How does a small helical protein hold on to a surface where greasy aromatic rings lie among charged side chains? This site on a bacterial transcriptional regulator of the HxlR family mixes phenylalanines with arginines, lysines and acidic residues, so a binder has to cover nonpolar patches without stranding polar groups away from water.

The target sequence is: MKKEDSTNSINKEFLHRVCKLNEGLDLISGRWKGIILIYISENINRFSLLKLALSDKITDQTLGRQLKELEKTNLIEKTFIPGFPARVDYNLTAAGAALLPILVTLDQWAEDHYPEKNDEKS

The starting design, an 87-residue minibinder, is: PTREEIELFQAKNNALDTIRFIKVFAEDNPDKPDELLKLIKDYVSLMNKLNKKVLLEMLKETLRDNPDLPEVVKEGYRMFISVLEAS

In silico complex, binder last:
């Protein structure tokens, strides 16, 4: 929030801040993008490894779509690794790497403030 | 797990990564089918019998189960199947 000497200036700066917050939240929206970025940072960074880490909770089609969207928003980049086995390695971009501490802090915040999961698995 | 179970698990993971590679490469490079064919031939030359068998089955399943894939991707998979069957 910013100090203001006229109503128009206050509204303009508030709307700008809200637009950027919403843009940031949209970039990582849904149940998969945040955890995929964290896994990629931990070198769980090709399709088979991500599929294993997310287990049977995600389909191949959904995982592929999430990776494509993260690439299109410049949070990850891909490298084609030739040879055996052929694979695509995913890595965080500068933007993705800068976002990672925010995601880790959000995860820790949720653990700290919402530790009870009465209807979740133990 | 047994040695055989571990080898099958790894072959399935290898196939998953290779199928992903072909899809993404074909989508990014639709105008380079000759380059894709060369990559496929090089990959097949490095594969053992178990990996070839698993990949061939998974490619056929992927084509059967996903008729809506882009045509360049399906051509890439058909190309791979053809090379595997000839190997």
């Amino acid at each position: 929030m910013k100090k203001e000497d006229s109503t128009n200036s206050i509204n303009k700066e508030f709307l700008h801040r809200v637009c950027k917050l919403n843009e940031g939240l949209d970039l990582i929206s849904g149940r998969w993008k945040g955890i995929i970025l964290i896994y990629i940072s931990e070198n769980i960074n090709r399709f088979s490894l991500l599929k294993l880490a997310l287990s049977d909770k995600i389909t191949d089609q959904t995982l592929g779509r999430q990776l494509k969207e993260l690439e299109k928003t410049n949070l990850i980049e891909k490298t084609f690794i030739p040879g055996f086995p052929a694979r695509v390695d995913y890595n965080l971009t500068a933007a993705g790497a800068a976002l990672l501490p925010i995601l880790v802090t959000l995860d820790q915040w949720a653990e700290d403030h919402y530790p009870e999961k009465n209807d979740e698995k133990s | 797990p047994t040695r055989e179970e571990i080898e099958l698990f790894q072959a399935k993971n290898n196939a998953l990564d290779t199928i992903r590679f072909i899809k993404v490469f074909a989508e990014d490079n639709p105008d380079k089918p000759d380059e894709l064919l060369k990559l496929i031939k090089d990959y097949v030359s490095l594969m053992n019998k178990l990996n070839k068998k698993v990949l061939l089955e998974m490619l056929k399943e992927t084509l059967r189960d996903n008729p809506d894939l882009p045509e360049v991707v399906k051509e890439g998979y058909r190309m791979f199947i053809s090379v595997l069957e000839a190997s």

All structures and outcomes here reflect how a computational model sees the interface, and none comes from an experiment. Each variant is made from the template, meaning the best design so far, and compared with it.

What happens when D17N swaps an acid for an amide in the binder's first helix? The variant is a far poorer predicted binder. In the template, D17 lies against target R46, S48 and R87, forming a salt bridge with R46 and hydrogen bonds to the side chain and backbone of S48. With asparagine, the binder has no reliable placement. The two residues are nearly the same shape, which suggests that the charge matters.

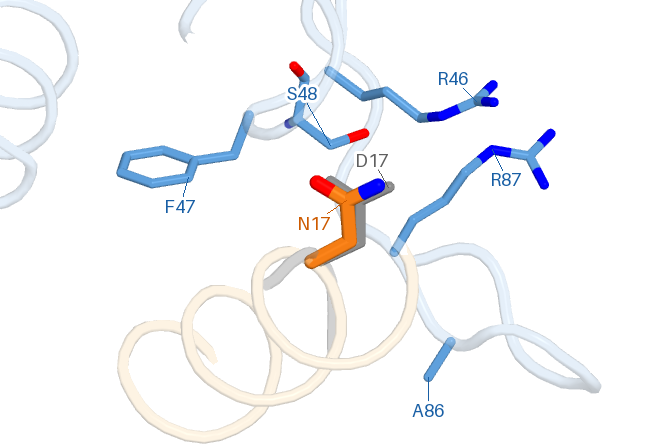
D17N laid onto the template's pose near target R46, S48 and R87, with the old side chain gray, the new one orange and target residues blue. Each close-up shows one of several predicted models, with close polar atoms joined by dashes; some don't hold up in repeat predictions, and the text doesn't count them.

How does D17T, with a small hydroxyl side chain, compare? It comes out far behind in the prediction, and its docking is uncertain. Threonine can form hydrogen bonds, but it cannot replace the salt bridge to target R46.

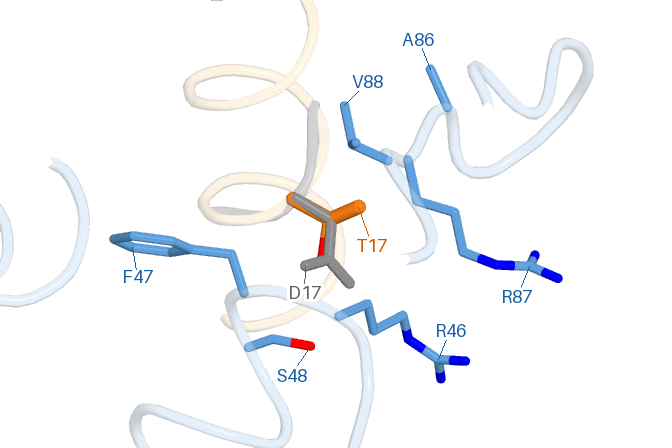
D17T overlaid on the template's pose, beside target R46, S48 and R87.

In the binder's second helix, what does L46I do by moving a branch closer to the backbone? Predicted binding is about the same, and the template keeps leucine. Leucine touches G83 and F84 in a target loop, while isoleucine touches only F84, so the glycine contact appears dispensable.

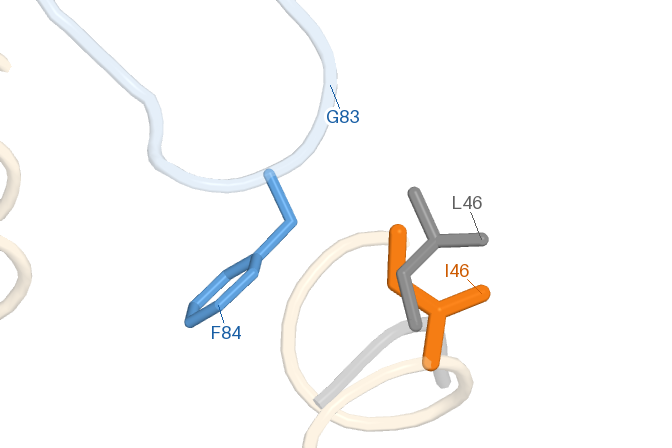
L46I beside target G83 and F84.

What if N14M puts a flexible, nonpolar chain on the first helix? The variant comes out level in the prediction and is not kept. Asparagine rests on target P85, and methionine reaches F84 as well. An added contact does not necessarily bring a gain.

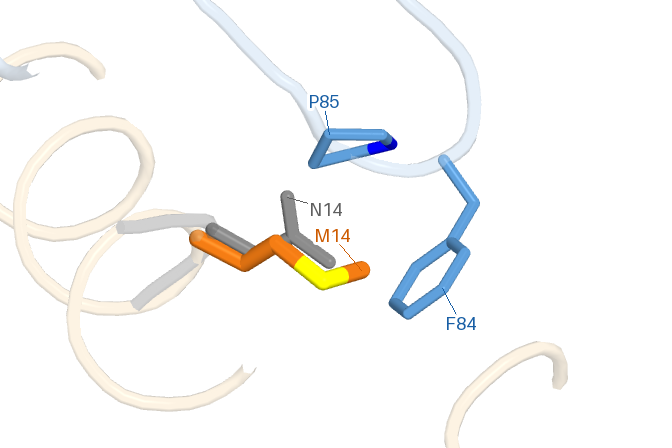
N14M with target F84 and P85.

Further along that helix, how does D28W fare, trading an acid for a bulky ring? It is predicted to impair binding severely. Binder D28 sits near the like charge of target E71 but also forms a salt bridge with target K78. Tryptophan can take part in neither interaction, and no convincing bound arrangement emerges. The lost bridge, the added bulk or both may be responsible.

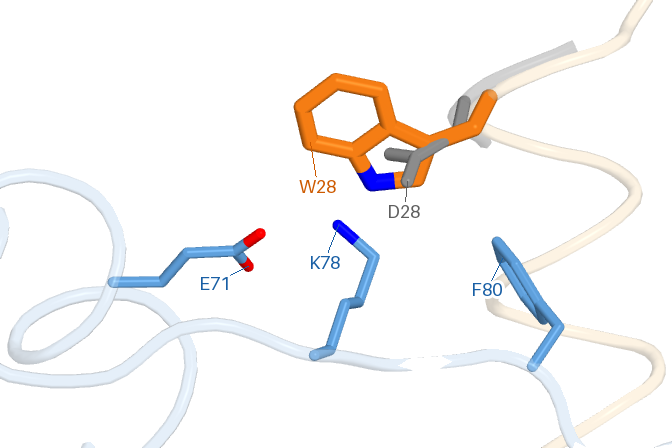
D28W near target E71, K78 and F80.

What does an aromatic ring do in the middle of the first helix, as in L16F? It makes a much poorer predicted binder. Leucine nestles against target F47, S48 and K51, whereas phenylalanine only grazes D60. Being nonpolar is apparently not enough here.

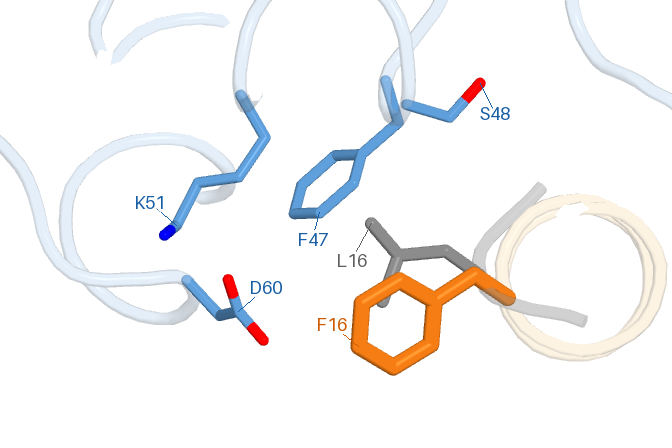
L16F among target F47, S48, K51 and D60.

Back on the second helix, what follows from shortening the side chain with L46V? The variant comes out behind in the prediction. Like isoleucine, valine keeps target F84 and loses G83, so the contacts alone do not explain their different outcomes. The smaller valine may cover the ring less fully.

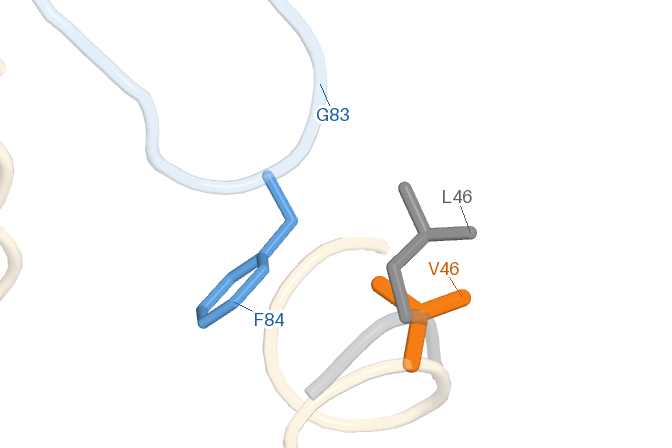
L46V next to target G83 and F84.

How does the binder respond to the polar ring introduced by D17H? Predicted binding is greatly impaired, and the model cannot place the binder with confidence. Histidine is larger than aspartate and usually neutral, which probably makes it a poor partner for target R46 and S48.

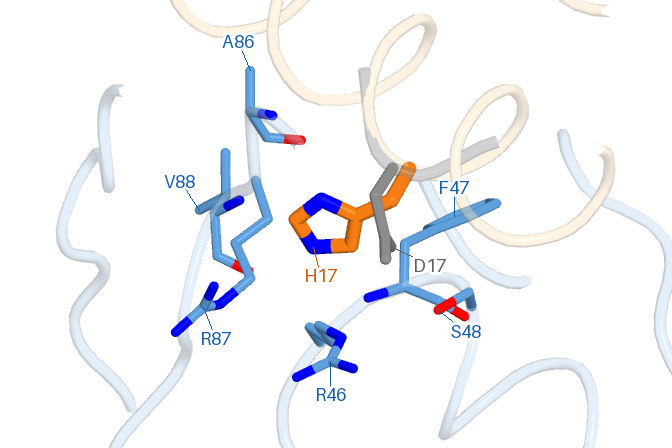
D17H superimposed on the template's pose, with target R46, S48 and R87.

What about L16N, which roughly preserves size but adds polarity? It falls far behind in the prediction. Leucine's packing on target F47, S48 and K51 gives way to faint contact with F47 and D60, and binder D17 no longer packs against target R46. A mutation can thus disturb its neighbor as well.

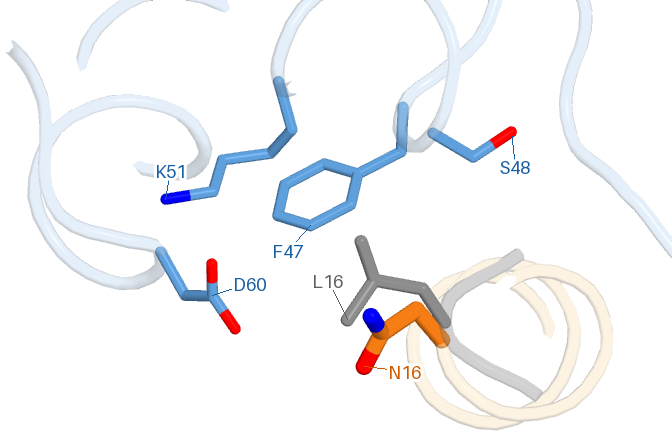
L16N with target F47, S48, K51 and D60.

What happens when F21E replaces a ring on the first helix with an acid? The result is a far poorer predicted binder. Phenylalanine lies across target F80, A86, R87 and V88, while the glutamate variant has no dependable pose. Despite the nearby arginine, this patch seems to call for a broad nonpolar surface.

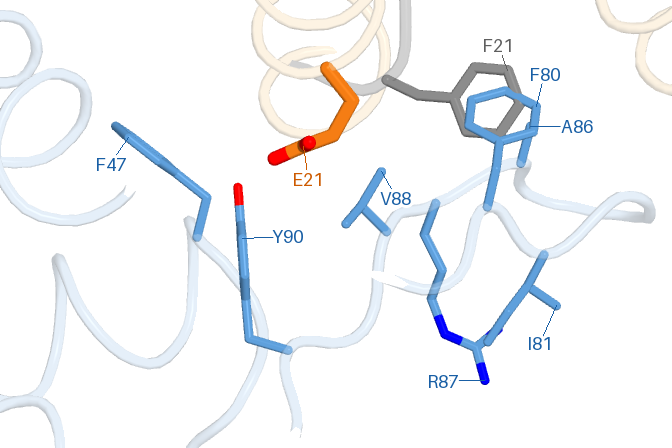
F21E laid onto the template's pose, near target F80, A86, R87 and V88.

Where does D17M rank, with its longer, uncharged chain? It comes out far behind in the prediction, with the binding geometry unresolved. Methionine offers neither a charge for target R46 nor aspartate's hydrogen bonds to S48. The missing carboxylate is what it shares with asparagine, threonine and histidine, and is the likeliest cause.

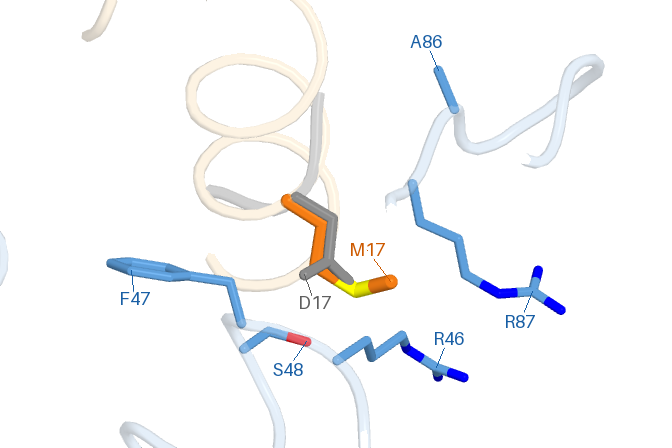
D17M overlaid on the template's pose, alongside target R46, S48 and R87.

Does trimming a polar side chain on the first helix with N13S make a difference? Predicted binding is essentially unchanged, and the template stays as it is. Asparagine sits against target S48 and serine merely brushes it, so this contact probably contributes little.

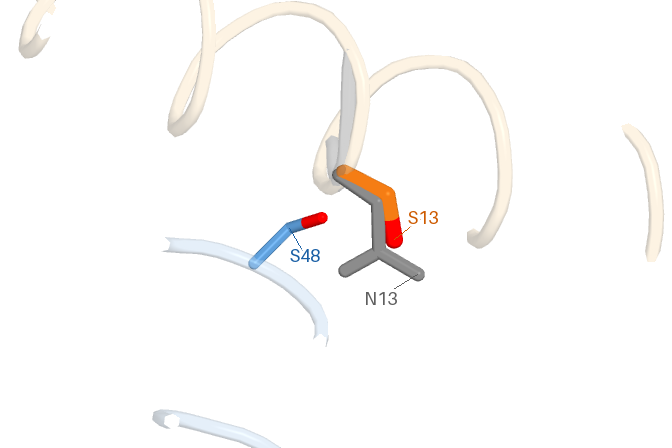
N13S beside target S48.

In the binder's third helix, what comes of exchanging an amide for a thioether with N51M? The variant is a better predicted binder and becomes the template. Both side chains lie against target F84, so no new partner accounts for the gain. A plausible reading is that nonpolar methionine suits the ring better than an amide, which is costly to remove from water.

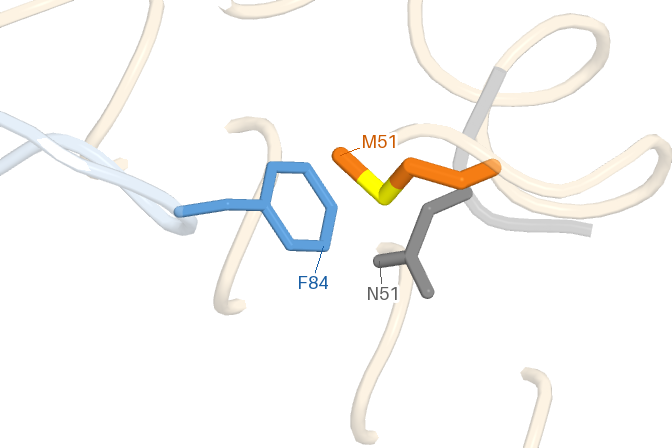
N51M next to target F84.

With M51 in place, how does L16Y perform? It is predicted to impair binding sharply, so leucine stays. Tyrosine retains target F47 but loses S48 and K51. Taken with phenylalanine and asparagine, this suggests that the position needs both leucine's moderate size and its nonpolar character.

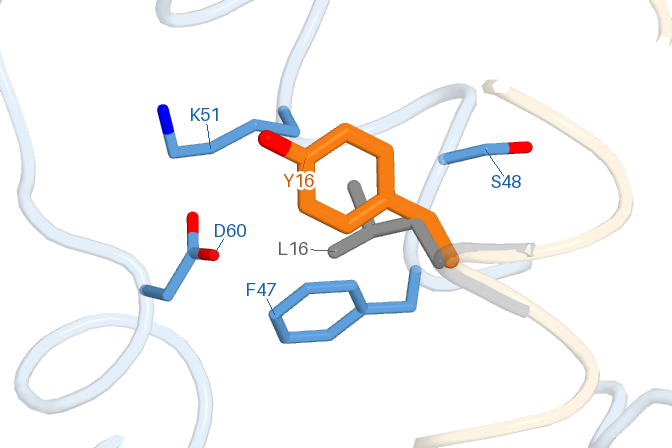
L16Y near target F47, S48, K51 and D60.

What if R20H replaces a long, positive side chain on the first helix with a compact ring? The variant comes out far ahead in the prediction and becomes the template, carrying M51 with it. Arginine contacts only target F47. Histidine keeps that contact, adds packing against V88 and forms a hydrogen bond with Y90, although binder L16 loses touch with target S48. The ring probably helps by combining a flat packing surface with a polar nitrogen, and shedding a positive charge near a basic surface may also contribute.

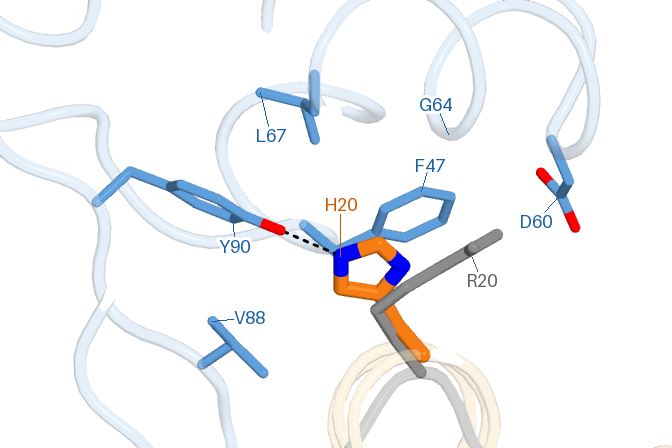
R20H with target F47, V88 and Y90.

Does it matter if M51I puts a branched side chain on the third helix? The variant is about even with the template in the prediction, and methionine is retained. Both residues rest on target F84, consistent with a preference for nonpolar character more than for one exact shape.

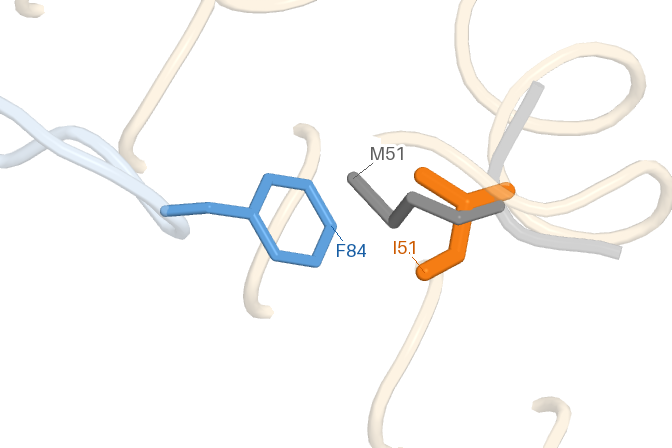
M51I beside target F84.

The best design overall carries N51M and R20H. It is a far better predicted binder than the start, and its interface is modelled with confidence.

Its sequence is: PTREEIELFQAKNNALDTIHFIKVFAEDNPDKPDELLKLIKDYVSLMNKLMKKVLLEMLKETLRDNPDLPEVVKEGYRMFISVLEAS

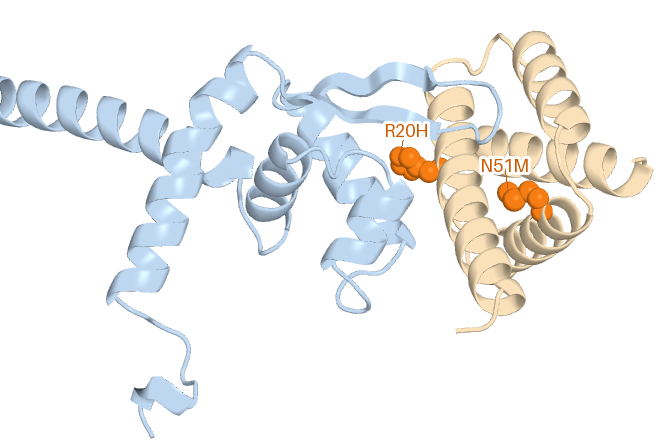
The whole final complex, with the target pale blue, the binder pale orange and the side chains changed by R20H and N51M as orange spheres.

So what does this target want from a binder? The predictions favor a first helix that presents several distinct chemistries side by side. Binder D17 supplies a carboxylate for target R46 and S48, and L16 sets a medium-sized aliphatic chain against target F47. Binder H20 offers a compact ring that packs against target F47 and V88 while hydrogen bonding to Y90, and F21 covers the patch around target F80 and V88. Further along, binder D28 pairs with target K78, and in the final model binder E27 pairs with target K68, though no variant tests that bridge.

Away from that helix, the predictions favor nonpolar side chains around target F84: leucine or isoleucine at binder position 46 and methionine or isoleucine at 51, alongside binder Y43 and M47. Binder positions 13 and 14 each tolerate the one replacement tried. The changes to avoid, as far as the predictions go, are removing the acid at 17, placing an aromatic ring or a polar amide at 16, trading the ring at 21 for an acid, putting tryptophan at 28 and shrinking 46 to valine.